# Reading the interface of a PhoP minibinder

The target is PhoP, the bacterial alkaline phosphatase synthesis transcriptional regulatory protein.

Target sequence: MSGAQKTILVVDDDEDFREQMSLQLEAAGYNVVTADGEEAARRTLEDLNPDLAVIDLMMEHVDGGFTLAYRLKKRQPPVPVIMITAVASETGLDFASAAASESGWMRVDALLSKPVRPEQLRREIARLLPE

Starting minibinder, 68 residues: GLSRKEIIEKGIKYLKDNYGESFDEYLKERELELDEDLINYIFFAFRAYLRKKFGKEELDKLFKYLNQ

Here is the predicted structure of the unmutated complex.
């Protein structure tokens, strides 16, 4: 009957991006929790079981997006992860190439490029969190 | 040619052979375990770390090895 409101964790060190994502996803009917980095997200995850996470790949800690995604995929059940990347980053370009070439192997639920179109993000979330 | 998974596995072997102590310390400090299902995240995380800690030249050596 009535389903619980889905919770999206948004992790990005850009405050404007977090606010824009919160507004767009809340308008779409999701509960949104934000974190400004990997450490804040890890603390949040001690008490939160998000239904999906949107993670900026290139946060303050250059490896933080990858390690956070690892932790989310290790959870039971695994949390769907949408990775967001700026195409200009060498690390982001390398990951995007690997993900595109080996989609069945890479375990990336979705990869989106900045600037993120809200409708594209909402489509990917809906695909990964069917009602 | 090698699949992307085989390239990552080749890269992990290179990292263990050339940076083994740093790689083991990194995994311990980040509380990561080598997990064949999630090895891609570990590989890319350590590559980002390697570039920052040891510089682009060391990362270039990895790329050269992987392209052989």
């Amino acid at each position: 009957m009535s389903g619980a409101q889905k919770t999206i964790l948004v992790v990005d060190d850009d405050e404007d991006f977090r606010e824009q994502m919160s507004l767009q996803l809340e308008a779409a009917g999701y509960n949104v929790v934000t974190a400004d980095g990997e450490e804040a997200a890890r603390r949040t995850l001690e008490d939160l079981n998000p239904d999906l996470a949107v993670i900026d790949l290139m946060m303050e800690h250059v490896d933080g997006g990858f390690t956070l995604a690892y932790r989310l995929k290790k959870r039971q059940p695994p949390v769907p992860v949408i990775m967001i990347t700026a195409v200009a980053s060498e690390t982001g370009l390398d990951f995007a190439s690997a993900a595109a070439s080996e989609s069945g192997w890479m375990r990336v639920d979705a990869l989106l490029s900045k600037p993120v179109r809200p409708e594209q993000l909402r489509r990917e979330i809906a695909r990964l969190l069917p009602e | 040619g090698l699949s992307r998974k085989e390239i990552i596995e080749k890269g992990i072997k290179y990292l263990k052979d050339n940076y083994g102590e740093s790689f083991d310390e990194y995994l311990k400090e980040r509380e990561l375990e080598l997990d064949e299902d999630l090895i891609n995240y570990i590989f890319f995380a350590f590559r980002a770390y390697l570039r920052k800690k040891f510089g682009k030249e060391e990362l270039d050596k990895l790329f050269k090895y992987l392209n052989q």

The site spans helices and loops of PhoP. It offers the aromatic side chains of Phe66, Tyr70, Phe95 and Trp105, along with acidic Asp63 and Asp94 and basic Lys73, Lys74 and Arg107. The starting binder meets it mainly through helix 2 and the preceding loop.

All structures here are modeled, and every verdict on binding is a prediction from those models, not a measurement. Each variant is made from, and compared with, the best design so far, called the working design. Only improvements are carried forward.

## 1. I42Q

What happens when glutamine replaces Ile42 in the binder's helix 2?

Result: I42Q is predicted to impair binding. Ile42 rests against target Tyr70, whereas the variant cannot be placed reliably. A polar amide probably suits that ring less well than a hydrocarbon does.

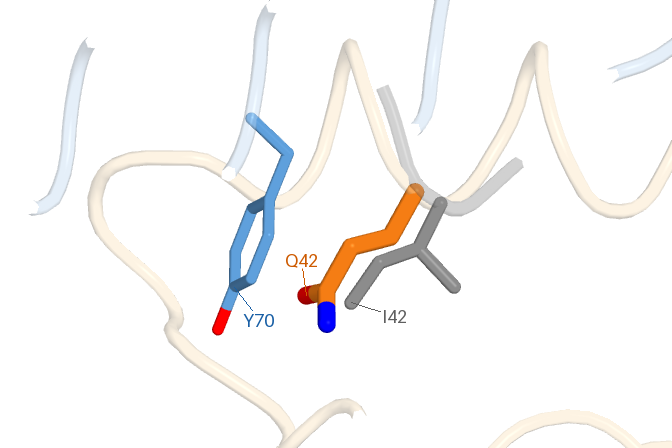
I42Q beside target Tyr70, with the old side chain gray, the new one orange and the target blue. The close-ups each come from a single predicted structure, whose polar contacts are dashed; some don't hold up in repeat predictions, and the text doesn't count them.

## 2. R4D

Does reversing a charge in binder helix 1, with R4D, matter?

Result: Predicted binding stays about the same, so Arg4 remains. The arginine has no steady partner, while aspartate forms a salt bridge with target Arg107 and a hydrogen bond to the backbone of target Gly104. The contacts do not explain why this brings no gain.

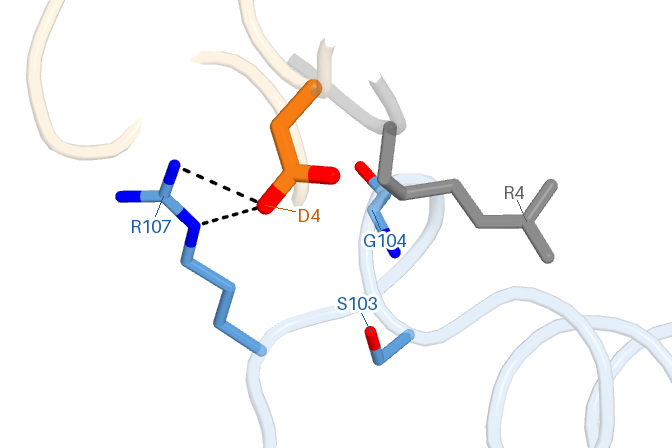
R4D near target Ser103, Gly104 and Arg107, with the old binder laid onto the new pose.

## 3. L32Y and L59N

How does the binder take L32Y in its loop together with L59N in helix 3?

Result: The pair is predicted to impair binding. Binder Leu32 lies against target Thr67 and Tyr70, Leu59 has no lasting target contact, and the variant's placement is uncertain. Either substitution could be responsible.

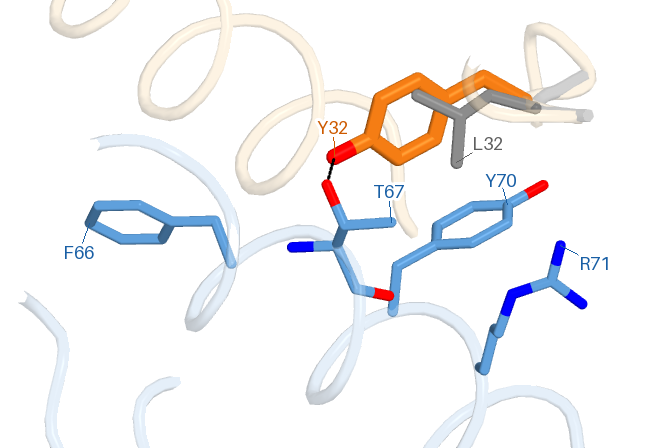
L32Y among target Phe66, Thr67, Tyr70 and Arg71.

## 4. E31Q and R47A

What follows from removing two binder charges, through E31Q in the loop and R47A in helix 2?

Result: Together they are predicted to improve binding, and both enter the working design. Salt bridges from Glu31 to target Arg42 and from Arg47 to target Asp94 disappear. Gln31 only grazes target Arg71, Ala47 has no steady partner, and binder Arg51 gains contact with target Thr91. These changes do not clearly explain the gain, and neither substitution can be credited alone.

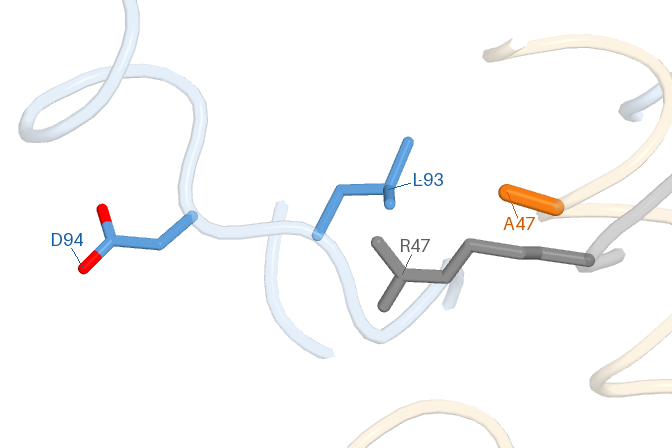
R47A near target Leu93 and Asp94.

## 5. L38F

Does an aromatic ring at binder loop position 38 make a difference?

Result: L38F leaves predicted binding essentially unchanged and is not kept. Both side chains touch target Tyr70, Lys73 and Lys74, suggesting that either can cover this patch. Binder Tyr41 also picks up target Arg107, without evident benefit.

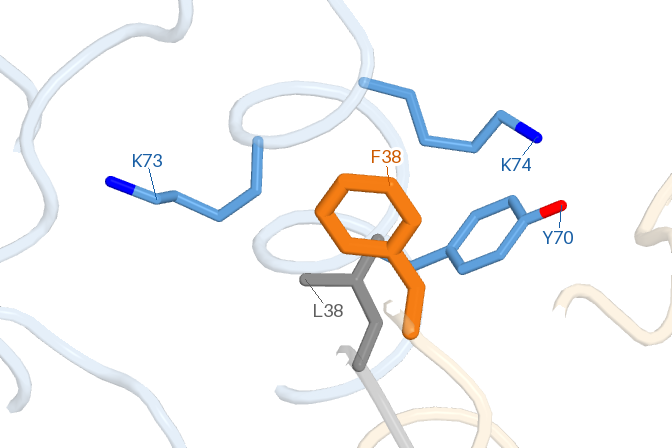
L38F beside target Tyr70, Lys73 and Lys74.

## 6. Y41K

What if lysine takes the place of Tyr41 in binder helix 2?

Result: Y41K is predicted to impair binding severely. The tyrosine nestles among target Ala69, Tyr70, Lys73 and Val108, and no dependable pose emerges without it. Lysine probably fills this space poorly and brings a positive charge near target Lys73.

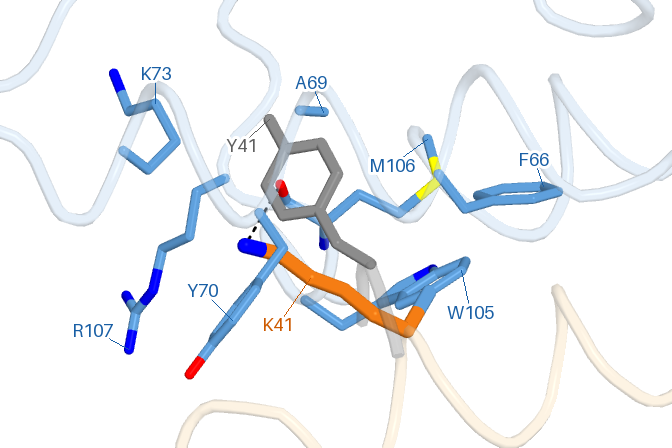
Y41K with target residues including Ala69, Tyr70 and Lys73.

## 7. L2H

How does L2H, near the binder's amino terminus, play out?

Result: Binding is predicted to hold level, and Leu2 stays. Leucine has no steady target contact, and histidine merely brushes target Ser103. New contacts from binder Arg51 to target Glu90 and binder Phe63 to target Trp105 bring no net gain.

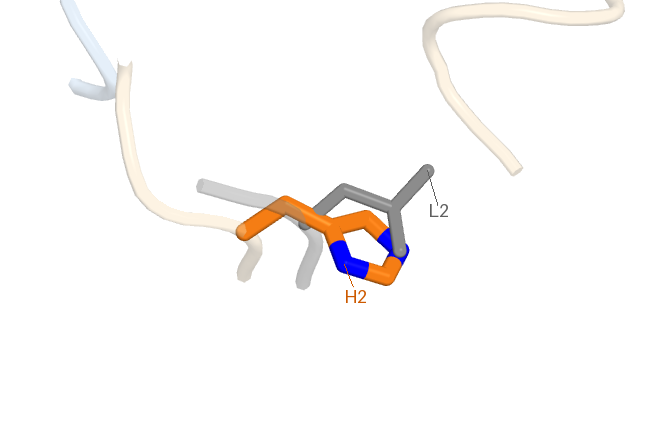
L2H, with no target residue close enough to draw.

## 8. A45L

What does a larger side chain do at Ala45, in binder helix 2?

Result: A45L is predicted to impair binding greatly. Alanine's methyl group sits against target Phe66, and the leucine variant finds no convincing placement. The helix may lie too close to the target here to admit more bulk.

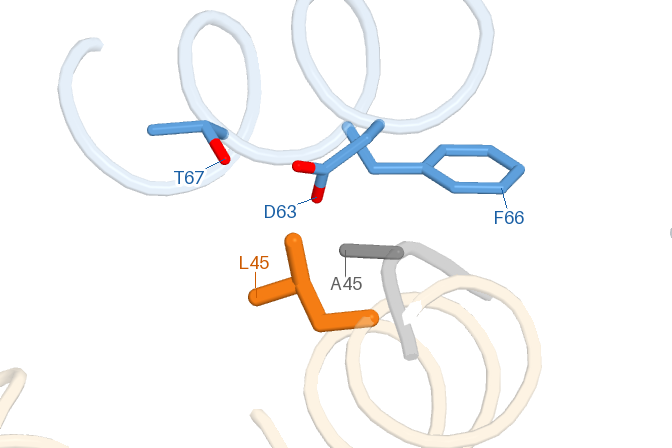
A45L near target Asp63, Phe66 and Thr67.

## 9. A45I

Does isoleucine, which branches closer to the backbone, behave differently there?

Result: A45I, too, is predicted to impair binding sharply. The pose again becomes uncertain once alanine's contact with target Phe66 is disturbed. Two differently shaped hydrophobic residues faring alike points toward a size limit.

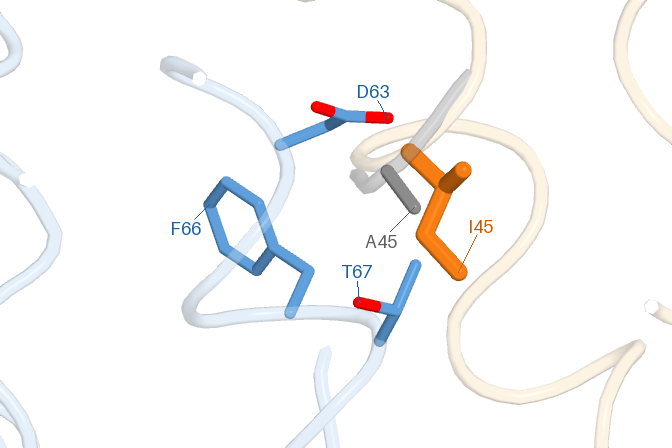
A45I near target Asp63, Phe66 and Thr67.

## 10. F44K

How does the interface respond to lysine in place of Phe44, in binder helix 2?

Result: This substitution is predicted to impair binding. Lysine still touches target Phe66, Phe95 and Met106, and adds hydrogen bonds to the target backbone at Met106 and Arg107. These apparently cannot repay the cost of trading a ring for a charge in nonpolar surroundings.

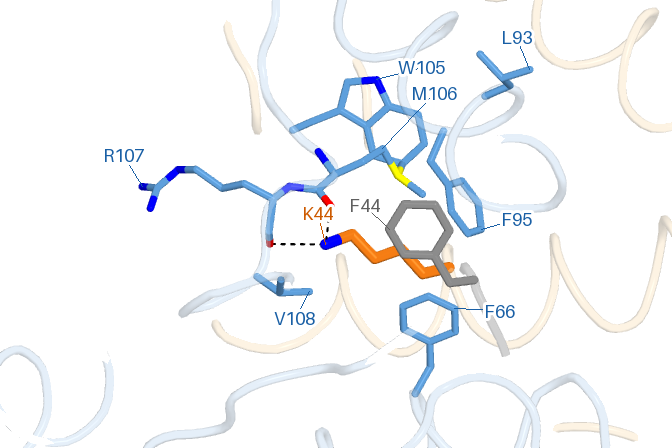
F44K with target residues including Phe66, Phe95, Met106 and Arg107.

## 11. R4D

What does R4D do now that the working design carries E31Q and R47A?

Result: Here it is predicted to improve binding, and it is kept. In this background, binder Arg4 touches target Ser103, Gly104 and Trp105 and sits near the like charge of Arg107. Asp4 retains the Trp105 contact. Binder Asn40 gains a hydrogen bond to the backbone of target Met106, while binder Arg51 and Leu66 leave target Thr91 and Trp105, respectively. Relief of a repulsion not seen in variant 2's parent may explain the different outcome.

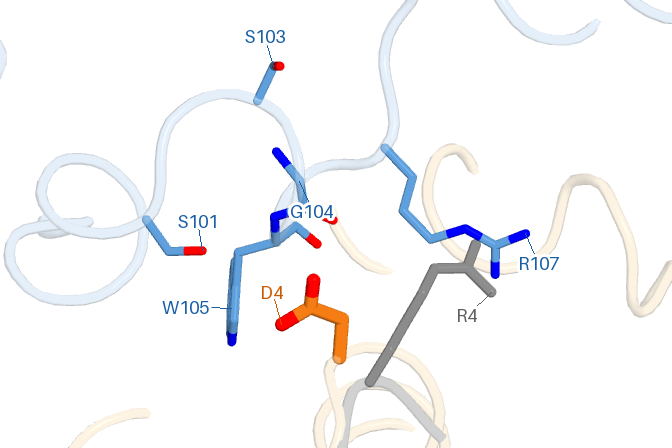
R4D near target Ser103, Gly104, Trp105 and Arg107.

## 12. L32G

What happens when L32G removes a side chain from the binder's loop?

Result: Glycine is predicted to impair binding drastically. Nothing replaces leucine against target Thr67 and Tyr70, and the complex cannot be modeled with confidence. Lost packing and a floppier loop are both plausible causes.

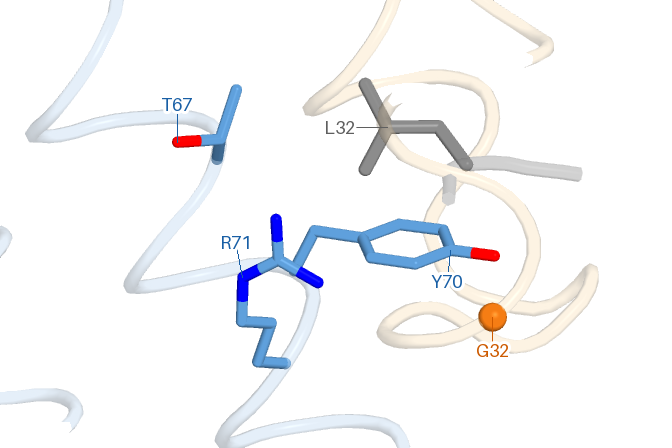
L32G near target Thr67, Tyr70 and Arg71, with the variant laid onto the earlier design's pose.

## 13. Y49R and F63Y

How do Y49R in binder helix 2 and F63Y in helix 3 fare together?

Result: They are predicted to impair binding strongly. Position 49 trades packing against target Asp63 for a salt bridge, while position 63 keeps target Trp105 but swaps Phe95 for Leu93. Binder Arg30 and Gln31 gain polar contacts, but Asp4 and Phe43 leave target Trp105 and Asn40 loses its bond to target Met106. Lost packing may outweigh the polar gains, though the two substitutions cannot be separated.

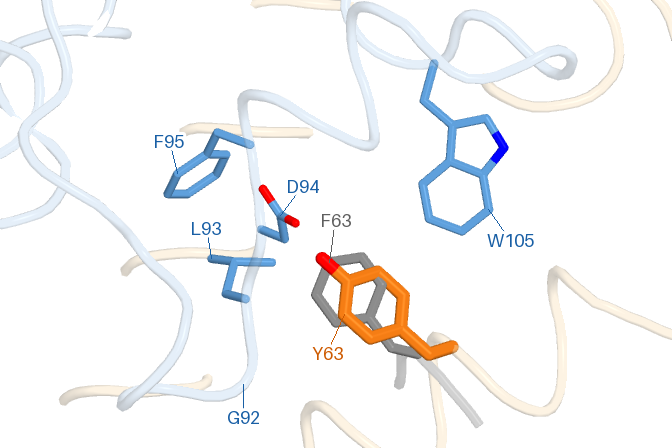
F63Y near target Leu93, Phe95 and Trp105.

## 14. L32F and E36Q

What comes of two substitutions in the binder's loop, L32F and E36Q?

Result: The combination is predicted to impair binding substantially. Phe32 keeps leucine's partners, target Thr67 and Tyr70, and position 36 has no steady target contact either way. Elsewhere, binder Asn40, Phe43 and Tyr49 lose contacts. The larger ring may shift the binder, but E36Q could also contribute.

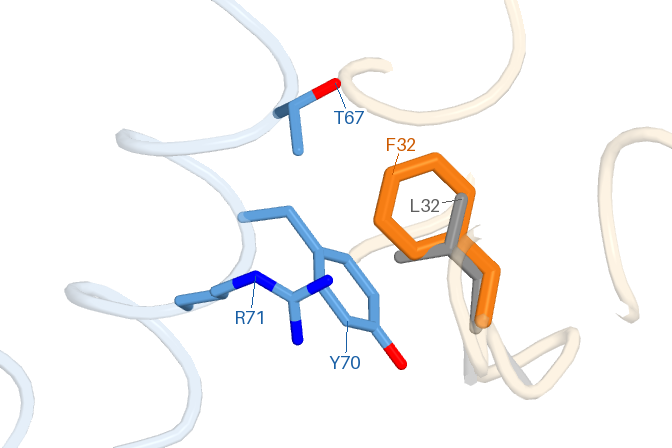
L32F beside target Thr67, Tyr70 and Arg71.

## 15. E33M

Does exchanging the binder's loop residue Glu33 for methionine change anything?

Result: E33M is predicted to impair binding. The backbone hydrogen bond with target Tyr70 survives, but the salt bridge to target Lys74 does not. A negative charge seems useful beside this basic edge.

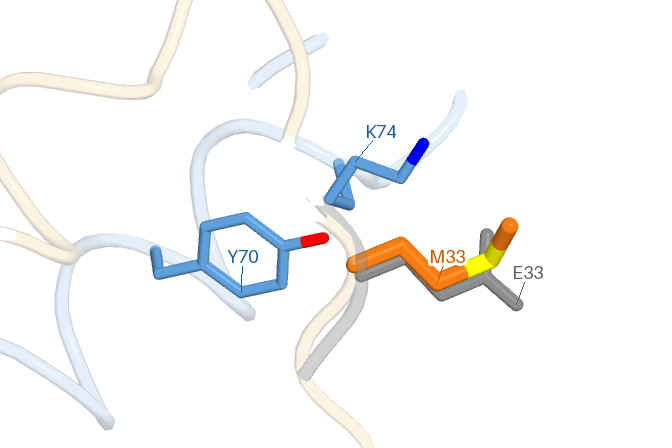
E33M near target Tyr70 and Lys74.

## 16. K5M

And what does methionine do in place of Lys5, in binder helix 1?

Result: K5M is predicted to improve binding and joins the working design. Lys5 has no steady partner, whereas Met5 lies against target Arg107, as binder Ile8 now does, although binder Phe43 leaves target Trp105. An uncharged chain can probably approach the arginine more easily than a positive one.

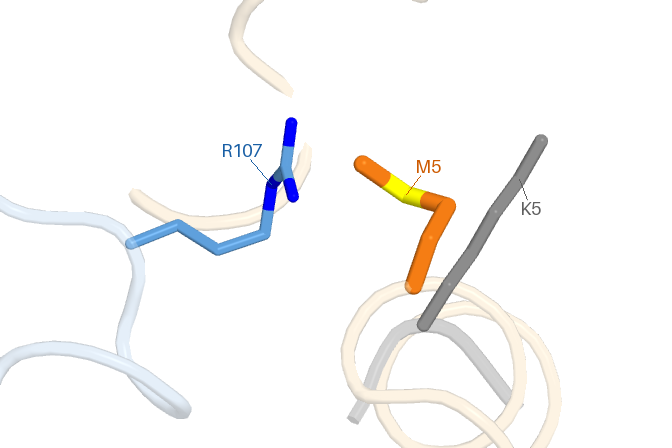
K5M beside target Arg107.

## 17. I42K and K56R

What is the effect of I42K in binder helix 2 combined with K56R in helix 3?

Result: This variant is predicted to impair binding severely. Lys42 still touches target Tyr70, and Arg56 preserves the salt bridge to target Asp94. However, binder Met5 and Ile8 leave target Arg107, and binder Asp37 replaces Asp35 opposite target Lys74. Given I42Q, the charge at position 42 is the likelier cause, though it is not tested alone.

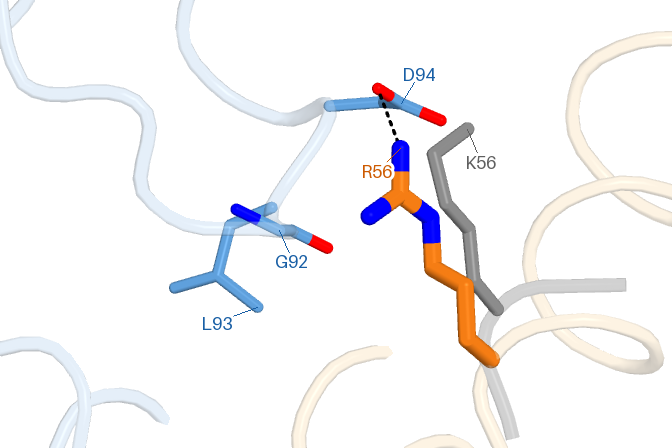
K56R near target Gly92, Leu93 and Asp94.

## 18. R51M

How does methionine compare with Arg51 in binder helix 2?

Result: The exchange is predicted to impair binding. Arginine rests on target Gly92, while methionine only skims target Val62 and Thr91. Binder Leu32 also loses target Thr67. These losses seem to outweigh new packing elsewhere against target Trp105 and Val62.

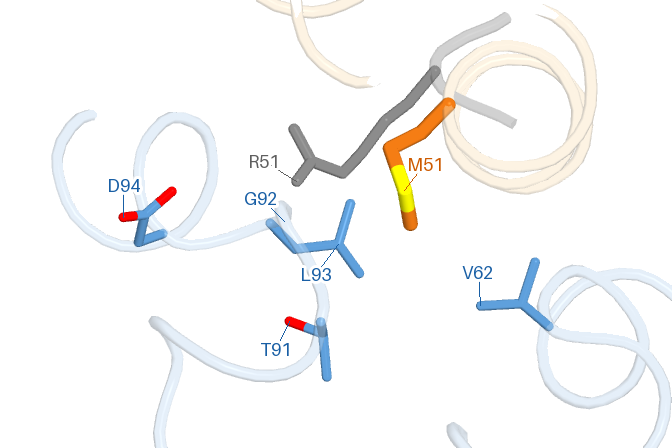
R51M near target Val62, Thr91 and Gly92.

## 19. D4E and F44N

What happens with D4E in binder helix 1 alongside F44N in helix 2?

Result: The two are predicted to impair binding greatly. Glu4 forms a salt bridge with target Arg107 in place of packing against Trp105 and Arg107. Asn44 keeps target Phe66 but loses Phe95, Trp105 and Met106, and binder Met5, Ile8 and Leu32 also lose contacts. Removal of the ring is the likelier cause, in line with F44K, but D4E may share the cost.

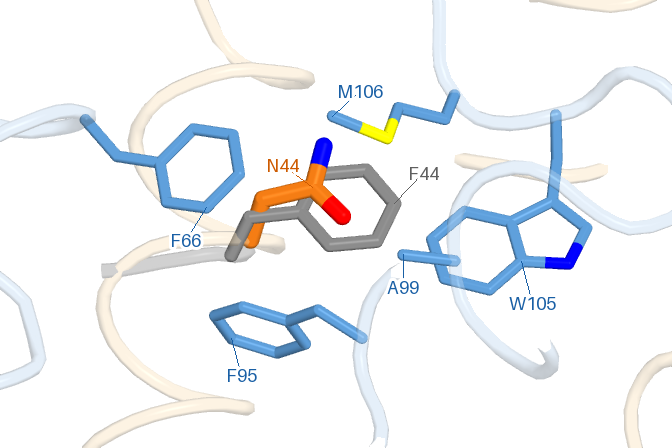
F44N among target Phe66, Phe95, Trp105 and Met106.

## What PhoP wants from a binder

The best design carries R4D, K5M, E31Q and R47A, which together are predicted to improve binding greatly over the start, and its interface is modeled with confidence.

Final sequence: GLSDMEIIEKGIKYLKDNYGESFDEYLKERQLELDEDLINYIFFAFAAYLRKKFGKEELDKLFKYLNQ

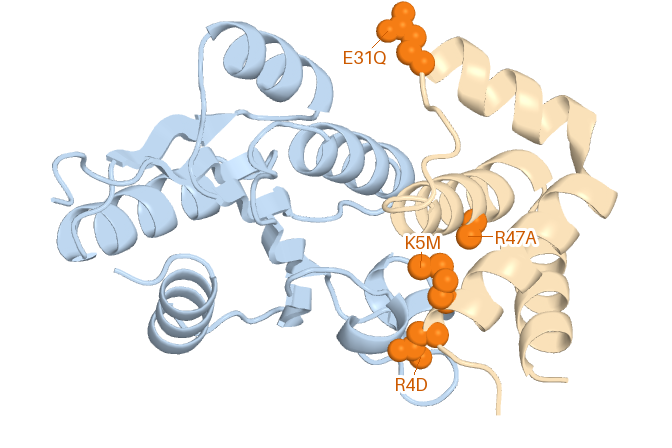
The final complex, with the target pale blue, the binder pale orange and side chains that differ from the start as orange spheres.

The predictions favor a largely nonpolar face on binder helix 2. It has aromatic Tyr41 and aliphatic Ile42 against target Tyr70, the ring of Phe44 among target Phe66, Phe95, Trp105 and Met106, and a small Ala45 against target Phe66.

Around that core, they favor binder Leu32 against target Thr67 and Tyr70, an acidic residue at binder position 33, and arginine at 51, while position 38 accepts leucine or phenylalanine. Near target Trp105 and Arg107, helix 1 does better with Asp4 and Met5 than with positive residues, although Asp4 helps only once E31Q and R47A are present.

The predictions argue against bulk at binder position 45, glycine at 32, and lysine or small polar residues in the core. Aromatic rings at 32 and changes to binder Tyr49 or Phe63 are also suspect, though seen only in paired substitutions. On this target, an extra salt bridge or hydrogen bond does not appear to make up for lost nonpolar packing.